# Fitting a nanobody to the helices of FliJ

The site considered here on FliJ, a flagellar protein from Treponema, poses a problem of mixed chemistry. Its helices display leucines, methionines and phenylalanines right beside glutamines, so a binder has to cover greasy surface while leaving polar groups with hydrogen-bond partners. All structures and outcomes below come from computer prediction, and none has been checked by experiment.

Target sequence: MKKFQFELEEILNIRKFEQQQAEIELGKALASENEIQSKLNALAMQQASVQKQMSGSTDFYDITNANQFYAFVRNQSECLLNELAKAKLISDEKRSILKEAMQKVDSLEKLKEQQLEEYKVALIHEEDNELDDIVTSRFNPNQQ

Starting nanobody: EVQLVESGGGLVQAGGSLRLSCVASGITISDDAMAWYRQPPGNERDWVATIYGGLLVYADSVKGRFTVSRDNAKNTLYLQMNSLEPEDTATYYCWDLDNLIWGQGTLVTVSS

Co-folded model of the target and the binder:
Amino acid sequence: MKKFQFELEEILNIRKFEQQQAEIELGKALASENEIQSKLNALAMQQASVQKQMSGSTDFYDITNANQFYAFVRNQSECLLNELAKAKLISDEKRSILKEAMQKVDSLEKLKEQQLEEYKVALIHEEDNELDDIVTSRFNPNQQ
Amino acid sequence: EVQLVESGGGLVQAGGSLRLSCVASGITISDDAMAWYRQPPGNERDWVATIYGGLLVYADSVKGRFTVSRDNAKNTLYLQMNSLEPEDTATYYCWDLDNLIWGQGTLVTVSS
């Protein structure tokens, strides 16, 4: 009996490569998204820390400088939130591409699994026929 | 081409001093809001100090021991760290809040 060969193995390998590339691209998009989120977290921490340090200050210049800083931080945060929204759209796109790539690999892997099972059944039938021939030969001996 | 490069980190005994530098290239930082952050091993980045116009503010944990300054002629931000404690062990980053860029960091290790 021939060894099992999957007709579409080269196509399966191509699809696996495409899935790997989609995983890499999603990873890059998520890293960019995480970097922006980290900057937002740092700005929030800095604003909270400065507010705490300036609590109770009555110095006119301290209060004026702090308020200018808060306005500056708010503006920078709004810019980062816009960039985060753009980064999330990109990661959503990459996630969709990966999902499609995974489905293409899964469909071929299921087909390969089905063909392997059909091959195994055929192999068992061949072995059963050989065993039946041996048993029949014992009960109907050649006279030869 | 645009970058912040920290330097001056190293190994120092408790009670010692280090001066960190953050040199900007590709941008001018003389009027920018600038900050120092640090990331202890296995922890998140913590705020250390901010300089913006006349505002100069420090975290409670470093107040009185650390001093931020800048040299506009050298396009450089400094962090003078005195009376160092093992808890100051971290990678120190400078951050330009105007351009929203970080330096790559310089490691400070304070041994007991």

Numbering runs sequentially along each chain and follows no antibody scheme. Target residues are marked "FliJ" or "target"; all others belong to the binder.

At the start, Y52 and L55 in CDR2 lie against FliJ F69, while W95, L97, D98 and L100 in CDR3 spread over FliJ K39, L43, F72, Q76 and L80. Framework residues Y37, W47 and W102 also meet the target. Each mutant is made from, and compared with, the best design so far, called the parent.

## 1. Y58E and L97K

There is reason to expect that Y58E with L97K makes binding much weaker. In the parent, Y58 only grazes FliJ Q53, but L97 nestles against FliJ L43, F69 and F72. Lysine would bring a charge into that oily cluster, which seems the likelier problem. The mutant has no reliable pose in which to check this.

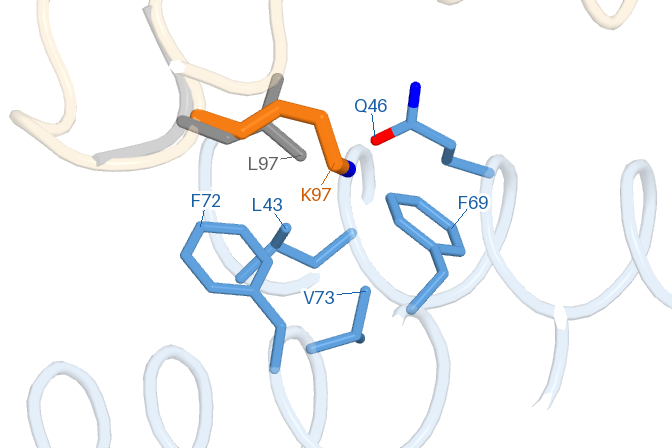
L97K laid onto the parent's pose near target L43, Q46, F69, F72 and V73, with the old side chain gray, the new one orange and target residues blue. Throughout, dashed lines are the polar contacts of just the one model drawn; the text goes by what most predictions agree on, which may be fewer bonds.

## 2. L55D and L97V

For the mutant carrying L55D and L97V, predicted affinity is sharply down. No trustworthy complex emerges. L55 normally covers FliJ M54 and F69, nonpolar neighbors that offer aspartate nothing in exchange for its water shell. Valine keeps position 97 greasy but is shorter and branches next to the backbone. Either swap could be responsible.

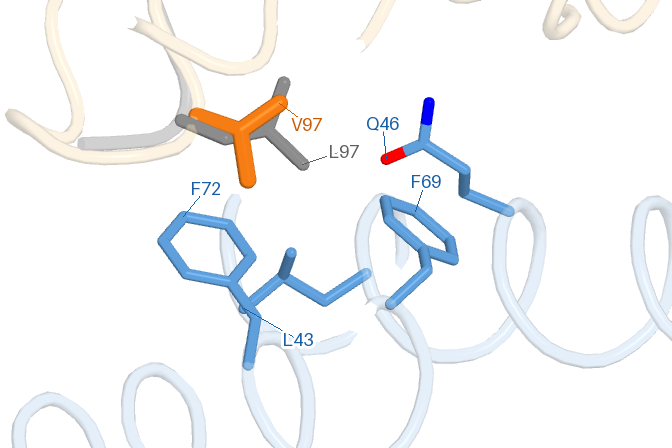
L97V overlaid on the parent's pose, beside target L43, Q46, F69 and F72.

## 3. Y58G and D98P

When you put Y58G and D98P into the binder, predicted affinity falls steeply. The parent's D98 rests on FliJ F72 and hydrogen-bonds through its backbone to FliJ Q76. Proline lacks a backbone NH and restricts the loop, while glycine at 58 may loosen CDR2. With the binder's placement uncertain, both explanations remain inferences.

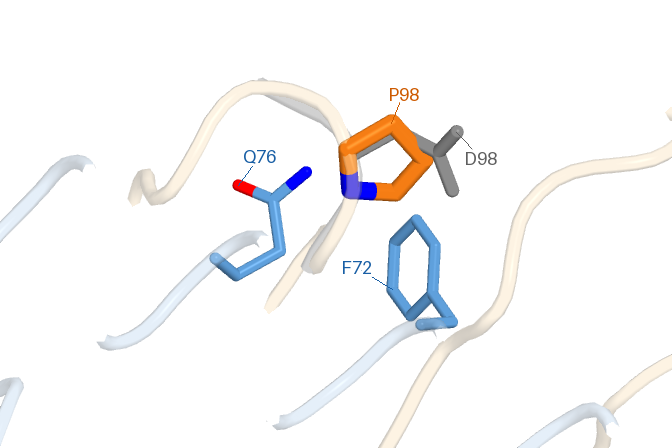
D98P with target F72 and Q76.

## 4. Y52F and Y58T

We can expect Y52F with Y58T to make binding stronger. F52 keeps the tyrosine's contacts with FliJ Q68, F69 and F72, suggesting that the ring does the packing and the hydroxyl is dispensable. T58 turns a glancing contact with FliJ Q53 into a backbone hydrogen bond. The credit cannot be divided, and both swaps enter the new parent.

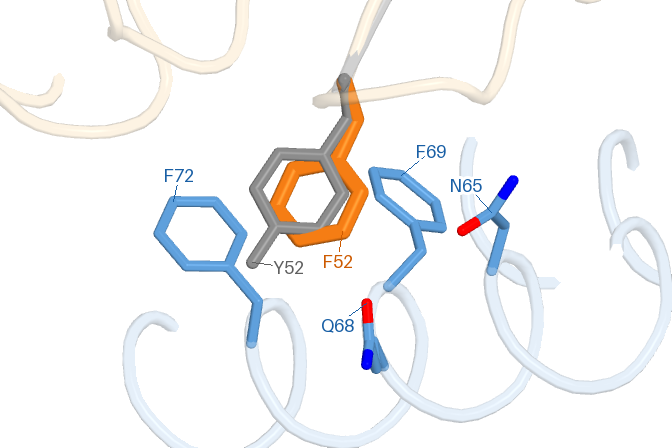
Y52F among target N65, Q68, F69 and F72.

## 5. A35F, T58H and L100I

With A35F, T58H and L100I, the affinity forecast is far lower. The model cannot place this mutant with confidence. Phenylalanine adds considerable bulk where A35, in CDR1, just brushes FliJ Q46. Histidine may disturb the backbone bond from 58 to FliJ Q53, and isoleucine reshapes a residue that lies on FliJ L80 and bonds through its backbone to FliJ K39.

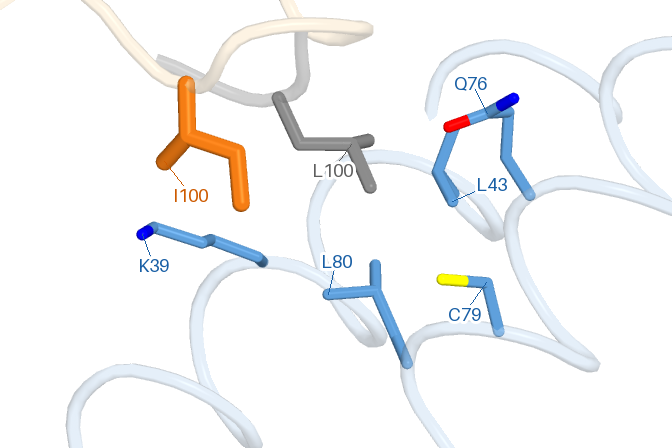
L100I with target K39, L43, Q76, C79 and L80.

## 6. G54S, L97H and D98S

Put G54S, L97H and D98S into the binder, and computed affinity drops a long way. There is no dependable pose to inspect. Histidine's rigid ring may fit poorly where L97 sits among FliJ L43, Q46, F69 and F72. The serines replace G54, at the fringe of FliJ N65, and D98, against FliJ F72, and they may contribute too.

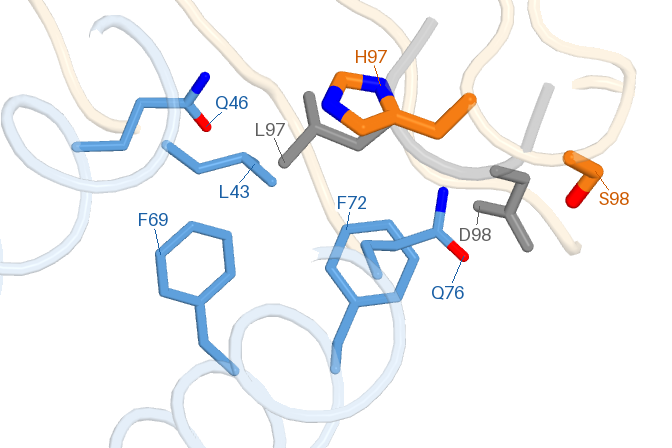
L97H and D98S beside target L43, Q46, F69, F72 and Q76.

## 7. A33G and L97N

There is reason to expect that A33G with L97N strengthens binding. N97 gives up leucine's packing on FliJ L43 and F69 but hydrogen-bonds to FliJ Q46, keeping the contact with FliJ F72 and the backbone bond to FliJ Q76. Asparagine branches at the same carbon as leucine, unlike lysine or valine, and lacks histidine's ring. It may therefore fit the same space while satisfying a glutamine.

G33 loses alanine's contact with FliJ F72, which D32 now touches. L100 gains packing on FliJ Q76 and W102 bonds to FliJ S38, while L55 leaves FliJ N65. Neither swap is tested alone, and both pass into the parent.

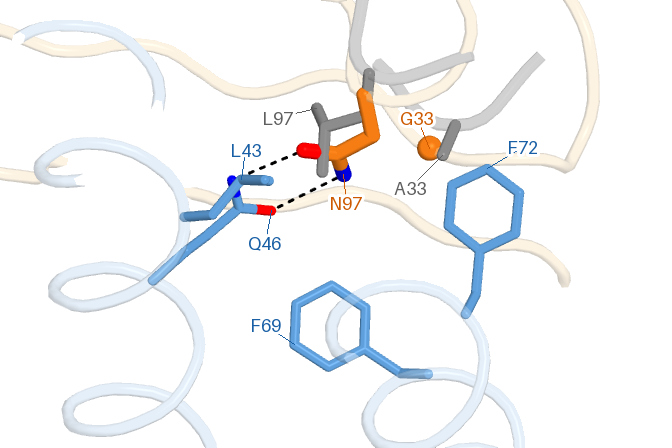
L97N and A33G with target L43, Q46, F69 and F72.

## 8. A35Q and G54S

For A35Q plus G54S, predicted affinity is down. Both swaps form new hydrogen bonds, Q35 to FliJ Q46 and S54 to FliJ N65, where the parent makes only faint contact. However, the binder shifts, and Y37 loses its bond to the backbone of FliJ A42 and its packing on FliJ M45. New bonds apparently need not repay the cost of disturbing established ones.

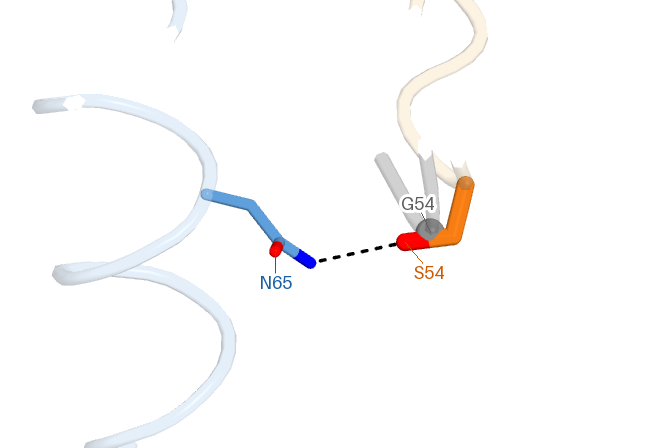
G54S next to target N65.

## 9. T28S, T58Y and N99A

When you put T28S, T58Y and N99A into the binder, predicted affinity rises. The contacts do not explain why. Positions 28 and 99 have no lasting contact with the target before or after, and restoring Y58 gives up the backbone bond to FliJ Q53. L55 regains FliJ N65, while D32 leaves FliJ F72. All three swaps are carried forward.

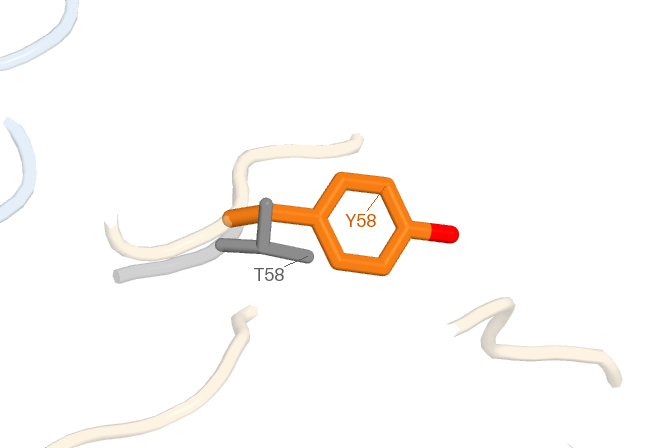
T58Y, with no target residue near enough to be drawn.

## 10. A35G and F52D

We can expect A35G with F52D to weaken binding greatly. Aspartate replaces the ring lying against FliJ Q68, F69 and F72 with a small, charged group, plausibly a poor match for that aromatic patch. Glycine also strips the methyl from position 35, near FliJ Q46. No convincing pose is found, and the two effects cannot be separated.

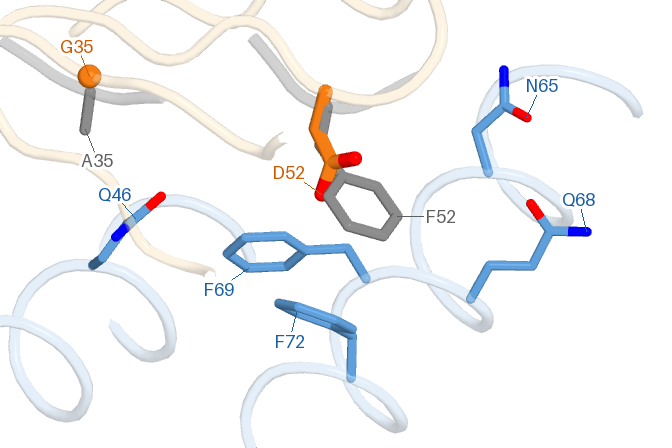
F52D and A35G superimposed on the parent's pose, near target Q46, N65, Q68, F69 and F72.

## 11. F52W, G54P and L100S

With F52W, G54P and L100S, modelled affinity is sharply lower. W52 keeps the same target partners as phenylalanine, and P54 settles against FliJ N65. S100, however, loses leucine's packing on FliJ L43, Q76 and L80 along with the backbone bond to FliJ K39. The binder shifts, pulling Y37 off its contacts with FliJ A42, M45 and Q46. Serine is probably too small and polar to replace this leucine.

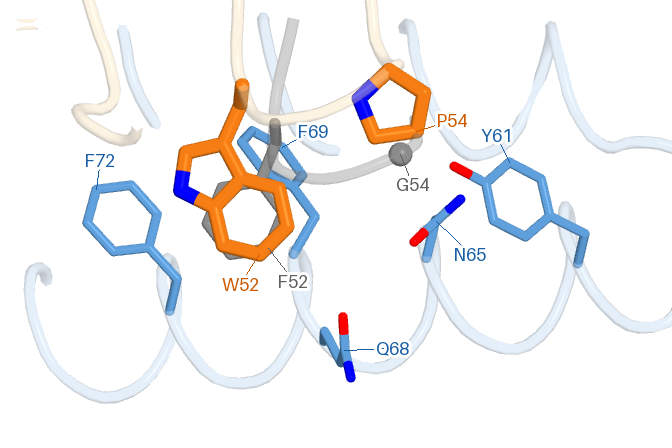
F52W and G54P with target Y61, N65, Q68, F69 and F72.

## 12. A35D, G54E and L100F

Introduce A35D, G54E and L100F, and predicted affinity falls. The new acids remain as marginal to FliJ Q46 and N65 as the residues they replace. F100 merely skims FliJ Q76, losing leucine's other contacts, and the shifted pose again costs Y37 its bonds. Position 100 may need leucine's shape as well as its greasiness.

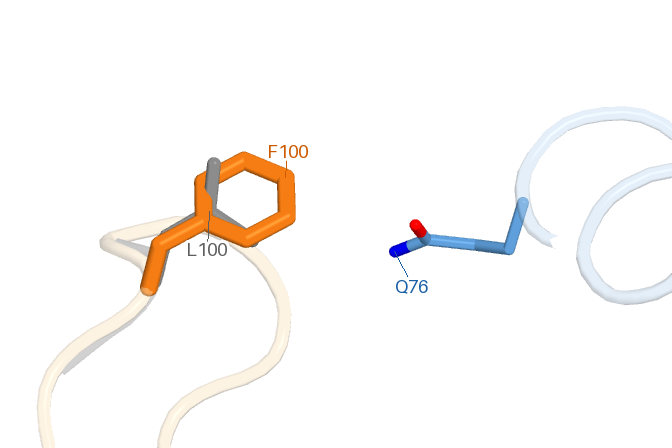
L100F near target Q76, with the parent laid onto the mutant's pose.

## 13. F52K and D98S

There is reason to expect that F52K with D98S leaves binding about as strong as before. The pose, though, is a different one. K52 leaves the aromatic patch to form a salt bridge with FliJ E78 and pack on FliJ L81, and the backbone at 98 bonds to FliJ R74 instead of Q76. This tie is no evidence that lysine suits the original site, and the parent stays.

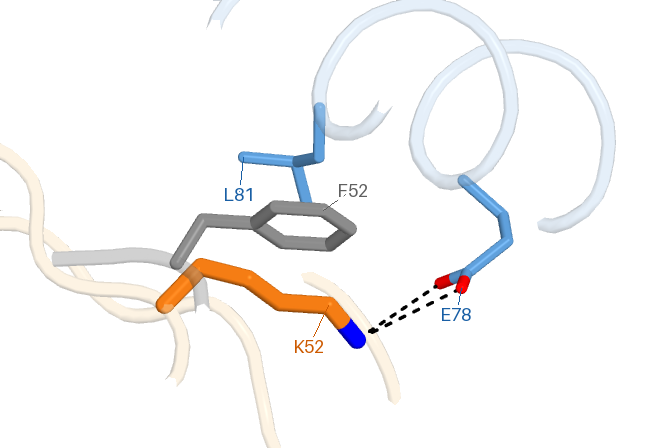
F52K with target E78 and L81, with the parent overlaid on the mutant's pose.

## 14. S28T, G54E and L100N

For S28T, G54E and L100N, predicted affinity is far down. T28 stays clear of the target, and E54 hardly reaches FliJ N65. N100 hydrogen-bonds to FliJ K39 but sheds the packing on FliJ L43, Q76 and L80, and Y37 slips from FliJ A42 and M45 as the binder moves. The leucine-to-asparagine exchange that is accommodated at 97 seems to sacrifice too much nonpolar contact here.

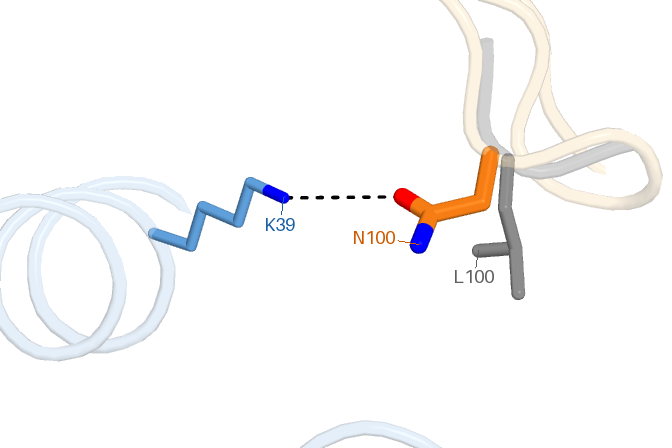
L100N beside target K39, with the parent placed onto the mutant's pose.

## 15. F52P and L55P

When you put F52P and L55P into the binder, computed affinity declines. P52 still touches FliJ F69 but no longer reaches FliJ Q68 or F72. P55 keeps FliJ M54 and N65 while losing FliJ F69. Proline's compact ring probably covers too little of the aromatic patch, and it may also strain CDR2.

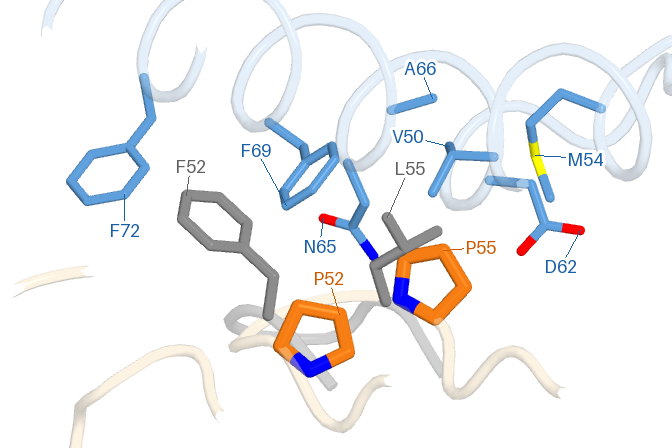
L55P and F52P among target V50, M54, D62, N65, A66, F69 and F72.

## 16. T50S and N97Y

We can expect T50S with N97Y to make binding far weaker. The mutant finds no well-defined pose. In the parent, T50 and N97 both hydrogen-bond to FliJ Q46, and T50 also packs on FliJ V50 and F69. Serine lacks threonine's methyl, while tyrosine, like histidine earlier, may be too bulky for the space at 97.

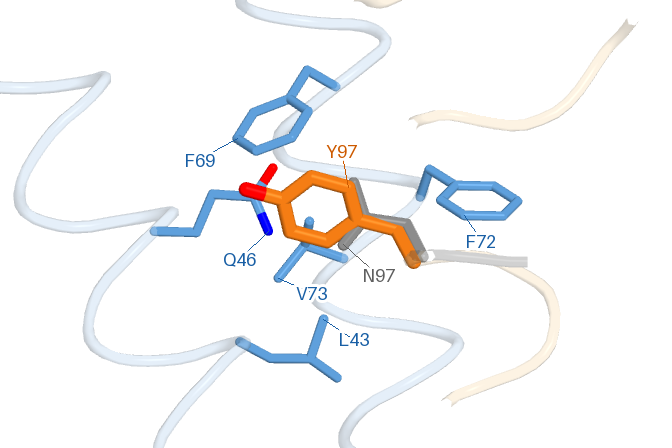
N97Y laid onto the parent's pose, near target L43, Q46, F69, F72 and V73.

## 17. A35W and Y58I

With A35W and Y58I, the affinity forecast is much lower. W35 reaches well beyond alanine, bonding to FliJ Q46 and packing on FliJ F72, while I58 loses the light contact with FliJ Q53. The binder shifts and Y37 parts from FliJ A42 and M45. The large ring may lever the framework away from its seat.

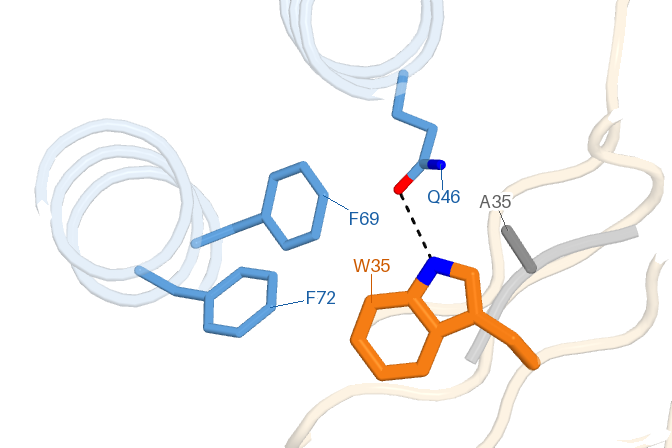
A35W with target Q46, F69 and F72.

## What this target wants from a binder

The best design is mutant 9, which carries T28S, A33G, Y52F, L97N and N99A, with tyrosine back at 58. It is predicted to bind far better than the start, although its modelled interface is only moderately confident.

Final sequence: EVQLVESGGGLVQAGGSLRLSCVASGISISDDGMAWYRQPPGNERDWVATIFGGLLVYADSVKGRFTVSRDNAKNTLYLQMNSLEPEDTATYYCWDNDALIWGQGTLVTVSS

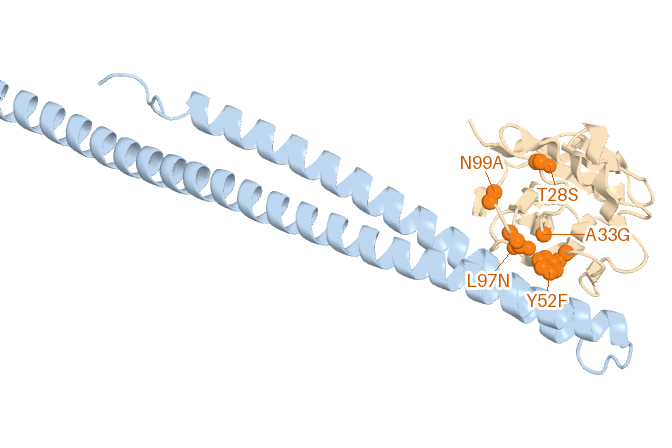
The whole final complex, with the target pale blue, the binder pale orange and side chains that differ from the start as orange spheres.

The predictions favor nonpolar cover for the greasy patches: phenylalanine at 52 against FliJ F69 and F72, leucine at 55 over FliJ M54 and F69, and leucine at 100 against FliJ L43 and L80. They also favor compact, neutral hydrogen-bond partners for FliJ Q46, namely T50 and N97, the latter tested alongside G33. The backbone at 97 and 98 should stay free to bond with FliJ Q76.

The aromatics Y37, W47, W95 and W102 hold the stretch from FliJ S38 to Q53, though none is varied here. Every mutant seen to lose Y37's bond to the backbone of FliJ A42 has weaker predicted binding, even when it gains contacts elsewhere.

Because swaps always come in groups, the cautions are tentative. The predictions favor leaving A35, G54 and L100 alone, and avoiding charge or rings at 97, aspartate or proline at 52 and 55, and proline at 98.